Shaping a nanobody to a strand surface of THEM4

A binder for this site on the acyl-coenzyme A thioesterase THEM4 faces a mixed chemical problem. The strands expose aromatic rings among lysines and glutamates, so covering the nonpolar surface also means accommodating charges that would otherwise be solvated by water. Every structure described here is computed, and every effect rests on a model's rating of the interface, not on measurement.

Target sequence: MENPFGFQVKPEIKNGGEFVYIECTPAEHLQGWANILHGGILSTLLDEAITYVGISTFNQPAVTAQLEVRFRNPAPTCVKLHVCAERIKVSKRLVEAKAAVTLGDGTLIATGTGKVMPVSESFAPKSP

Starting nanobody: QVQLVESGGGLVQAGGSLRLSCAASRSMDNIFVIGWYRQAPGKQRELVADITDSGNTYYADSVKGRFTIARDNAKNTAYLQMNSLKPEDTAVYYCNALMMSLGPRALWGQGTQVTVSS

A model of the two together, with the target as the first chain:
Amino acid sequence: MENPFGFQVKPEIKNGGEFVYIECTPAEHLQGWANILHGGILSTLLDEAITYVGISTFNQPAVTAQLEVRFRNPAPTCVKLHVCAERIKVSKRLVEAKAAVTLGDGTLIATGTGKVMPVSESFAPKSP
Amino acid sequence: QVQLVESGGGLVQAGGSLRLSCAASRSMDNIFVIGWYRQAPGKQRELVADITDSGNTYYADSVKGRFTIARDNAKNTAYLQMNSLKPEDTAVYYCNALMMSLGPRALWGQGTQVTVSS
């Protein structure tokens, strides 16, 4: 059976999680309207790359605790996308990263920023 | 600043071969993917082939089995071996790379003409 989502990707990780690169060619059925890729798929790609910055930095399972996404340009379905993430800040329990989705020609499709935490630790609000 | 310098184009008979080269002016360590696009007159630029830092390759359906991309990081060079060339392969071929330099950036070579005569 074929993968119906069209983007099973392995991230390429550099310098212990300083950079993460993901590429995929989203299938036509992932469109939101008129052959334009669904914004939720773009958000998923950004989240994946940002999460791997955290996983690689902590060297253990991690989850994105916060993600902010900005959509810059529409992306067609069935065109190869490039997702690049960069580690911004590292603390004992938190990694901050940013990411972008681009076309091969450098056209900026979407950007994101996120905060990633290890799975074995929960985010706990500070008490006043 | 990293520059991409292309070579290897030309005129060839159908069924022949050409090898394109793309040399980076500096180390390829921060280039995540390098490859070729092509543009025929009156057509949109299309991705032909590319290769990631880890050696994962992509080929357009129209060139699968005929073209082979390779990357030599020691020489900071990518190569596109084009075999069994057809007239529809006639185009300007552009080397392209994606890298991190103050955020993601695309680099483009100057373009090289490939002409396949019948």
């Amino acid at each position: 059976m074929e993968n119906p989502f069209g983007f099973q990707v392995k991230p390429e990780i550099k310098n212990g999680g300083e950079f993460v690169y993901i590429e995929c060619t989203p299938a036509e059925h992932l469109q939101g309207w008129a052959n334009i890729l669904h914004g939720g798929i773009l958000s998923t790609l950004l989240d994946e790359a940002i999460t791997y910055v955290g996983i690689s930095t902590f060297n253990q399972p991690a989850v994105t605790a916060q993600l902010e996404v900005r959509f810059r340009n529409p992306a067609p379905t069935c065109v190869k996308l490039h997702v690049c993430a960069e580690r911004i800040k590292v603390s004992k329990r938190l990694v901050e990263a940013k990411a972008a989705v681009t076309l091969g020609d450098g056209t900026l499709i979407a950007t994101g920023t996120g905060k990633v935490m290890p799975v074995s630790e929960s985010f706990a609000p500070k008490s006043p | 600043q990293v520059q991409l310098v292309e070579s290897g184009g030309g005129l060839v008979q159908a069924g022949g071969s050409l090898r394109l080269s793309c040399a980076a002016s500096r180390s390829m360590d921060n280039i995540f993917v390098i490859g070729w696009y092509r543009q025929a007159p009156g057509k949109q630029r299309e991705l032909v082939a590319d290769i990631t830092d880890s050696g994962n390759t992509y080929y357009a359906d129209s060139v699968k089995g005929r073209f082979t991309i390779a990357r030599d990081n020691a020489k900071n060079t990518a190569y596109l071996q084009m075999n069994s060339l057809k007239p529809e392969d006639t185009a300007v071929y552009y080397c392209n790379a994606l890298m991190m330099s103050l955020g993601p950036r695309a680099l483009w070579g100057q373009g090289t003409q490939v002409t396949v005569s019948s």

Numbering is sequential along each chain and follows no antibody scheme. At the start, the binder's CDR1 lies against target F19 and Y21, CDR2 meets target E12, K14 and K80, and CDR3 reaches from target C84 to the loop at G104 and D105. Each step mutates the best binder so far, called the working design.

Step 1. As a variant of the starting design, D53Y/L98Y is predicted to be a weaker binder. Binder D53 forms a salt bridge with target K14, and binder L98 rests against target H82 and G104. The tyrosines remove a charge and add bulk. Either could be costly, but the variant has no reliable pose to inspect.

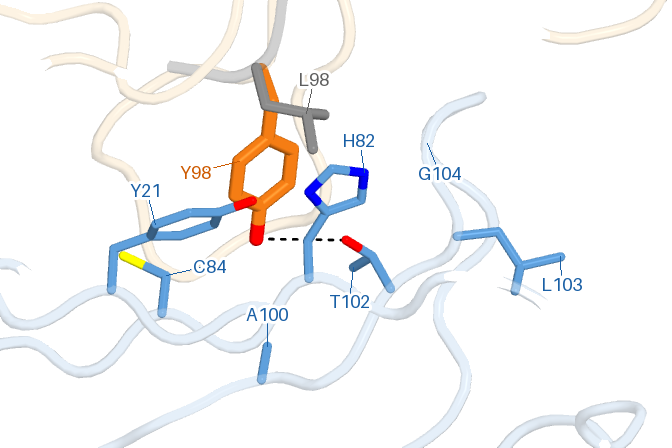
L98Y near target Y21, H82 and G104, with the old side chain in gray, the new one in orange and target residues in blue. The close-ups each come from a single predicted structure, whose polar contacts are dashed; some don't hold up in repeat predictions, and the text doesn't count them.

Step 2. T52S/M100R amounts to a predicted setback. Binder T52 hydrogen-bonds to target E12, while binder M100 lies across target F19, C84, A85 and E86. Arginine may suit that partly nonpolar patch poorly, though the new arrangement is uncertain and the loss of threonine's methyl group could also matter.

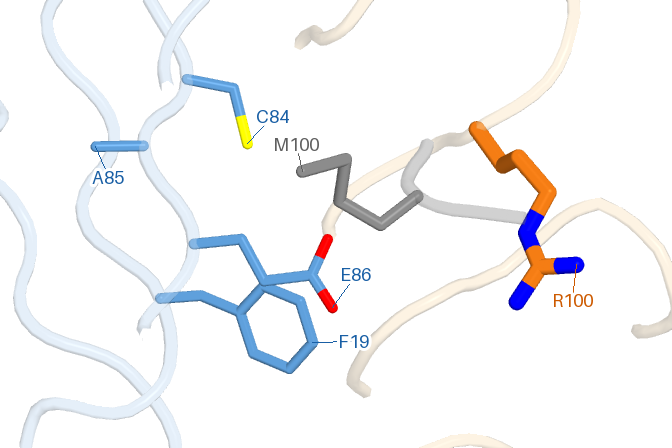
M100R beside target F19, C84, A85 and E86.

Step 3. L102S yields a binder predicted to be about equivalent to the working design. The leucine has no steady partner, and the serine only grazes target E86 and K98, so little changes at the interface. The mutation is set aside.

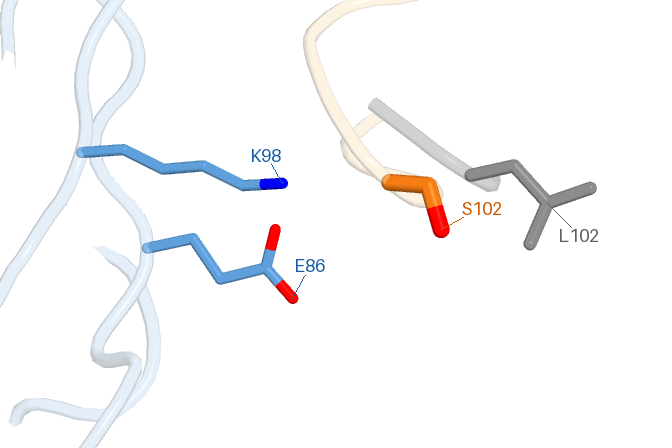
L102S with target E86 and K98.

Step 4. In a word, the prediction for I31A/D50E/S54F/N96H is worse. Binder I31 is peripheral, but D50 pairs with target K80, S54 hydrogen-bonds to target E12, and N96 bonds to the backbone of target G104. Larger side chains could disturb these polar links. No dependable pose emerges, and no single mutation can be blamed.

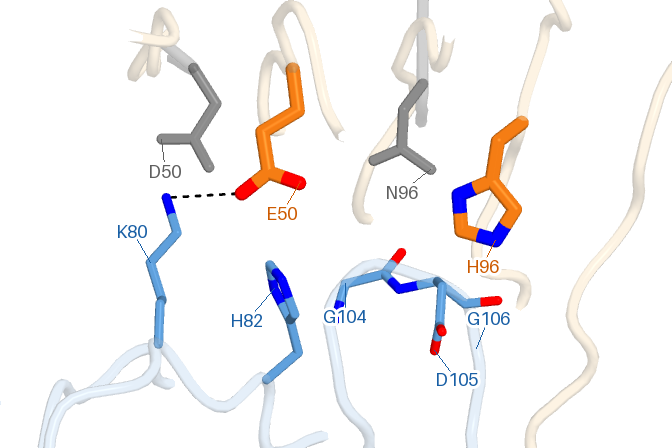
D50E and N96H near target K80, H82 and G104.

Step 5. Predicted affinity decreases following N96Y. The small amide that bonds to the backbone of target G104 gives way to a long aromatic side chain. Tyrosine probably cannot reproduce that geometry, although its own placement is unresolved.

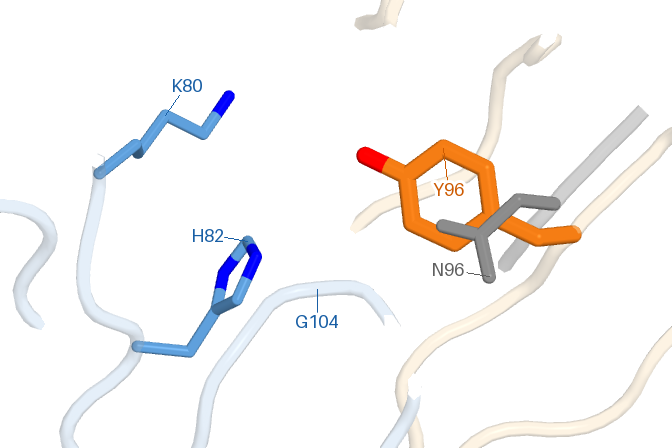
N96Y with target K80, H82 and G104.

Step 6. The F32G variant is a weaker binder in the model. The phenyl ring sits against target K14, F19, Y21 and C84, and glycine leaves no side chain to cover them. Lost nonpolar packing is the likely reason that the complex is no longer well defined.

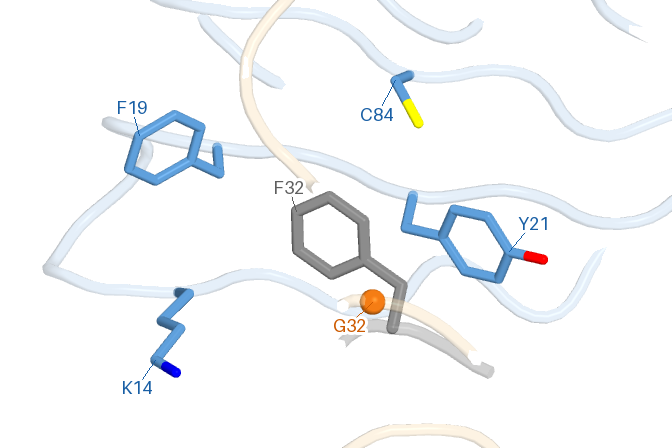
F32G facing target K14, F19, Y21 and C84.

Step 7. The computed verdict on V33I is a setback. The valine touches target Y21, and isoleucine keeps its chemistry while adding one carbon. The model nevertheless cannot place the variant with confidence, which suggests little spare room here.

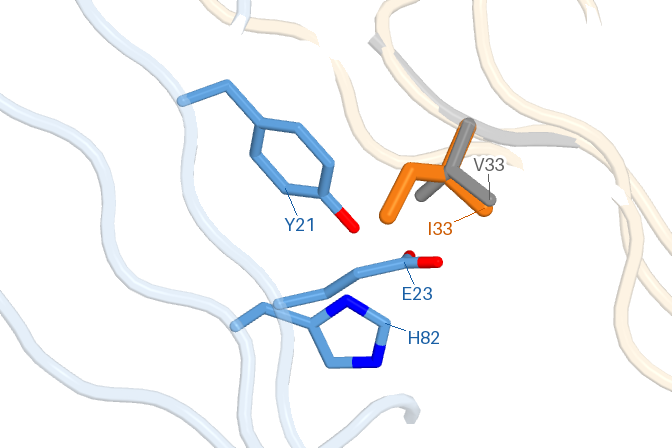
V33I, laid onto the earlier design's pose, near target Y21, E23 and H82.

Step 8. T52E yields what is expected to be a looser binder. A hydroxyl that bonds to target E12 is replaced by a carboxylate. Repulsion between the two acids is a plausible cause, though there is no trustworthy pose to confirm it.

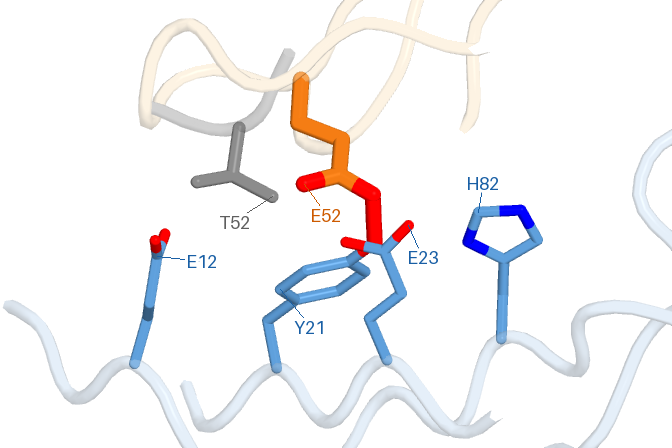
T52E among target E12, Y21, E23 and H82.

Step 9. One word sums up the prediction for D53E: neutral. Glutamate retains aspartate's packing and salt bridge with target K14, so the extra length seems tolerable. Elsewhere, binder F32 leaves target C84 and binder L98 leaves target G104, without evident cost. The starting sequence remains the working design.

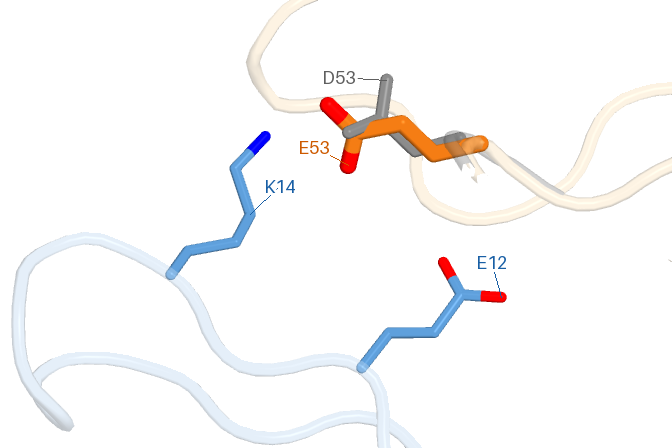
D53E beside target E12 and K14.

Step 10. Modelled affinity increases following S54A/L102S. Alanine gives up serine's side-chain hydrogen bond to target E12 but keeps the backbone bond and the packing, while binder S102 merely brushes target K98. Since L102S alone is neutral in step 3, S54A probably supplies the gain. Perhaps the hydroxyl's bond does not repay the cost of shedding its water. Both mutations are carried forward.

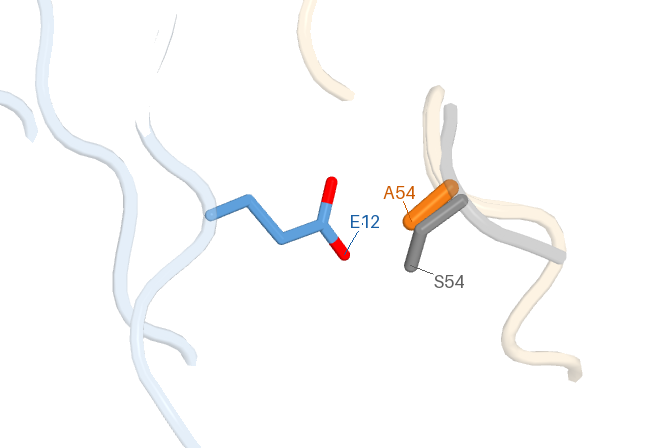
S54A next to target E12.

Step 11. Relative to the new working design, T52S/D53S/M100A/G103D is predicted to be a far weaker binder. The mutations trim binder T52 beside target E12 and Y21, remove the charge paired with target K14, and cut back the methionine covering target F19 and C84. They also put an acid near target E86. With no credible pose, these possible costs cannot be separated.

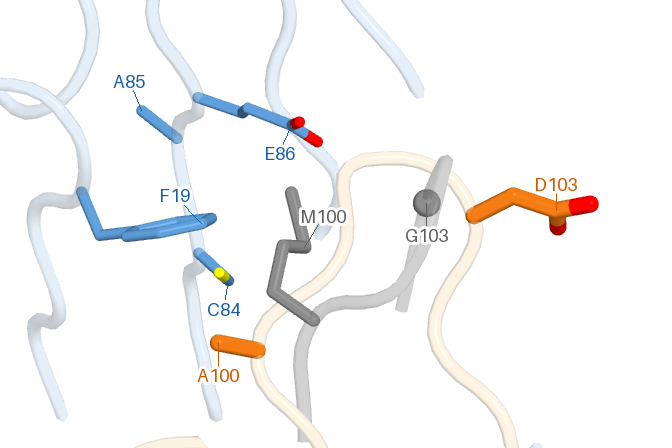
M100A and G103D near target F19, C84, A85 and E86.

Step 12. S101G is a predicted improvement. The serine has no lasting target contact, and glycine only skims target F19 and E86, but its neighbors rearrange. Binder S102 gains a backbone hydrogen bond to target E86, and binder P104 reaches target C84. Binder M100 trades target C84 and E86 for K14, which binder F32 releases. Glycine's backbone freedom may let CDR3 settle more comfortably, and the mutation is kept.

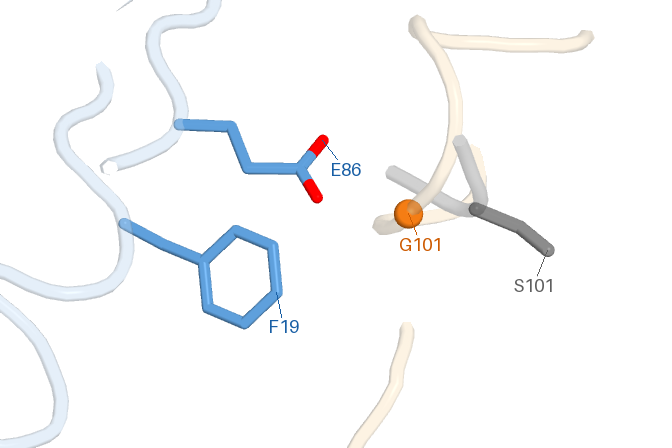
S101G with target F19 and E86.

Step 13. A106V yields a binder computed to be on a par with the working design. Valine keeps alanine's contact with target D105 and adds target G106. Packing is also redistributed elsewhere, with binder F32 exchanging target Y21 and C84 for K14. Gains and losses may cancel, and the working design is unchanged.

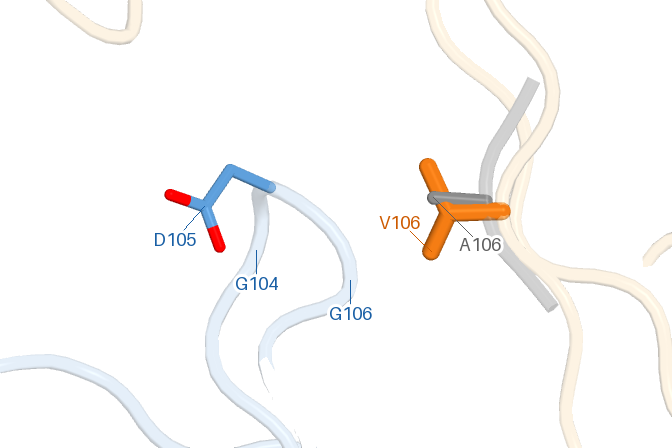
A106V beside target G104, D105 and G106.

Step 14. Put briefly, the prediction for T52S/A54D is far worse. Both original residues touch and hydrogen-bond to target E12, so aspartate at position 54 could be repelled. The variant's pose is uncertain, however, and T52S, which is never tested alone, may share the blame.

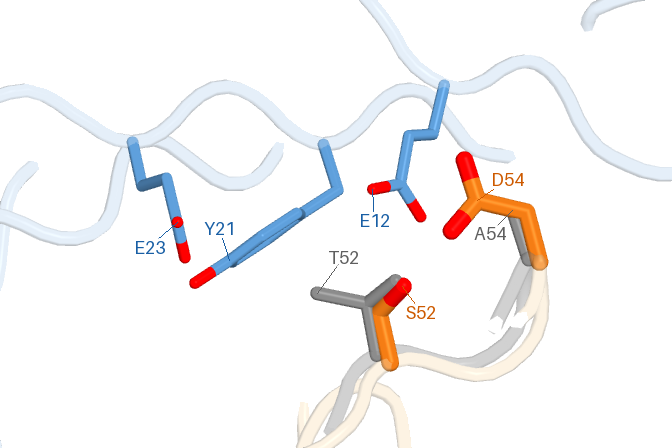
T52S and A54D, laid onto the earlier design's pose, near target E12, Y21 and E23.

Step 15. Expected affinity falls sharply following G101R. Where glycine lightly meets target F19 and E86, arginine finds no steady partner, and the pose shifts. Binder S102 loses its backbone bond to target E86, and binder M100 moves from target K14 back to C84. This partial reversal of step 12 supports the inference that position 101 acts through loop shape.

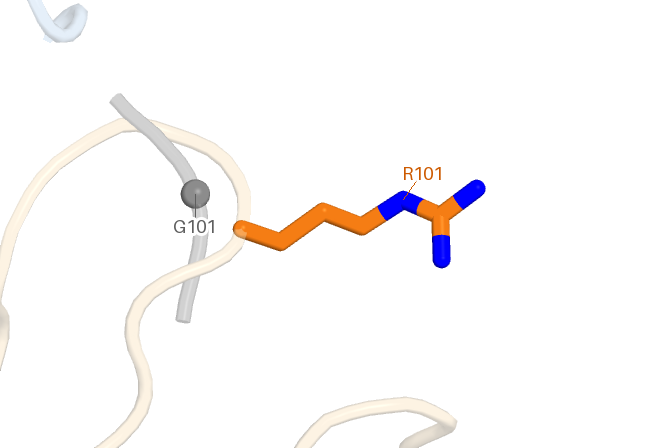
G101R, with the old binder laid onto the new pose and no target residue near enough to be drawn.

Step 16. As a variant of the working design, F32W/Y58D/P104G/A106V is predicted to be a stronger binder. Tryptophan keeps the phenyl ring's contacts with target F19, Y21 and C84 and extends to E12, I13, K14 and V20. Binder D58 turns a glancing contact with target K80 into a salt bridge. Glycine at binder position 104 largely gives up proline's packing against target C84, A100 and T102, and binder V106 meets target G106 in place of D105. Elsewhere, binder Y37 gains a hydrogen bond to the backbone of target G104, while binder D29 loses its backbone bond to target K14. A106V alone is neutral in step 13 and the others are not isolated, so the credit belongs to the set, which is kept.

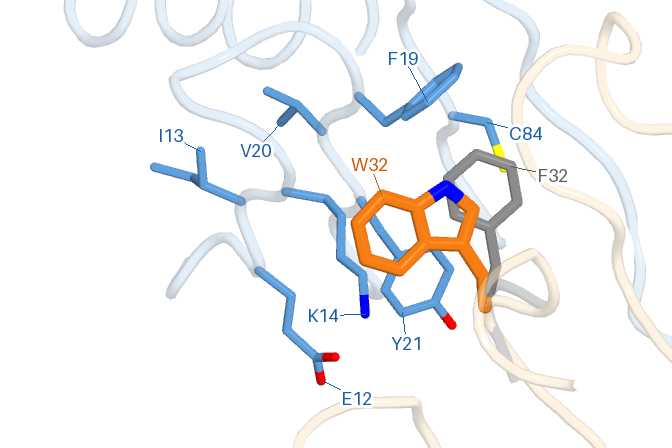
F32W among target E12, I13, K14, F19, V20, Y21 and C84.

The best design overall carries F32W/S54A/Y58D/S101G/L102S/P104G/A106V. It is predicted to bind far better than the start, and its interface is modelled with confidence.

Final nanobody: QVQLVESGGGLVQAGGSLRLSCAASRSMDNIWVIGWYRQAPGKQRELVADITDAGNTDYADSVKGRFTIARDNAKNTAYLQMNSLKPEDTAVYYCNALMMGSGGRVLWGQGTQVTVSS

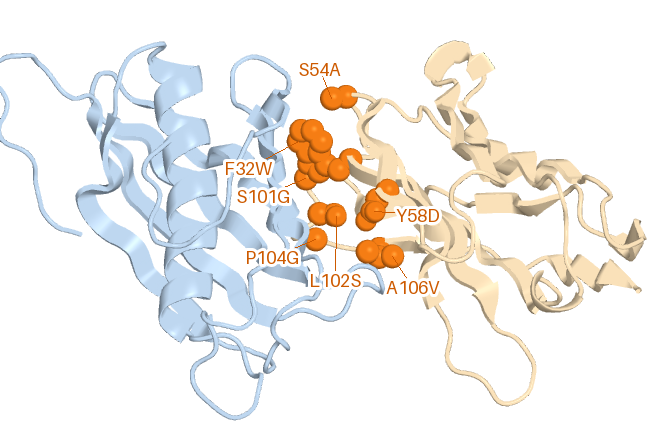
The whole final complex, with the target in pale blue, the binder in pale orange and side chains that differ from the start as orange spheres.

For this target, the predictions favor a nonpolar center with polar anchors around it. A large aromatic residue at binder position 32, supported by V33, L98 and M100, covers target F19, Y21, H82 and C84. Acids at binder positions 50 and 58 pair with target K80, and either aspartate or glutamate at 53 pairs with target K14. Small, uncharged binder T52 and A54 suit target E12, while binder Y37, N96 and W108 hydrogen-bond to the backbone of target G104 and D105. Glycine is preferred at binder position 101, apparently for the loop shape it allows. On the binder, the predictions argue against removing the ring at 32, adding bulk at 33, 96 or 101, and placing an acid at 52 or, less certainly, at 54.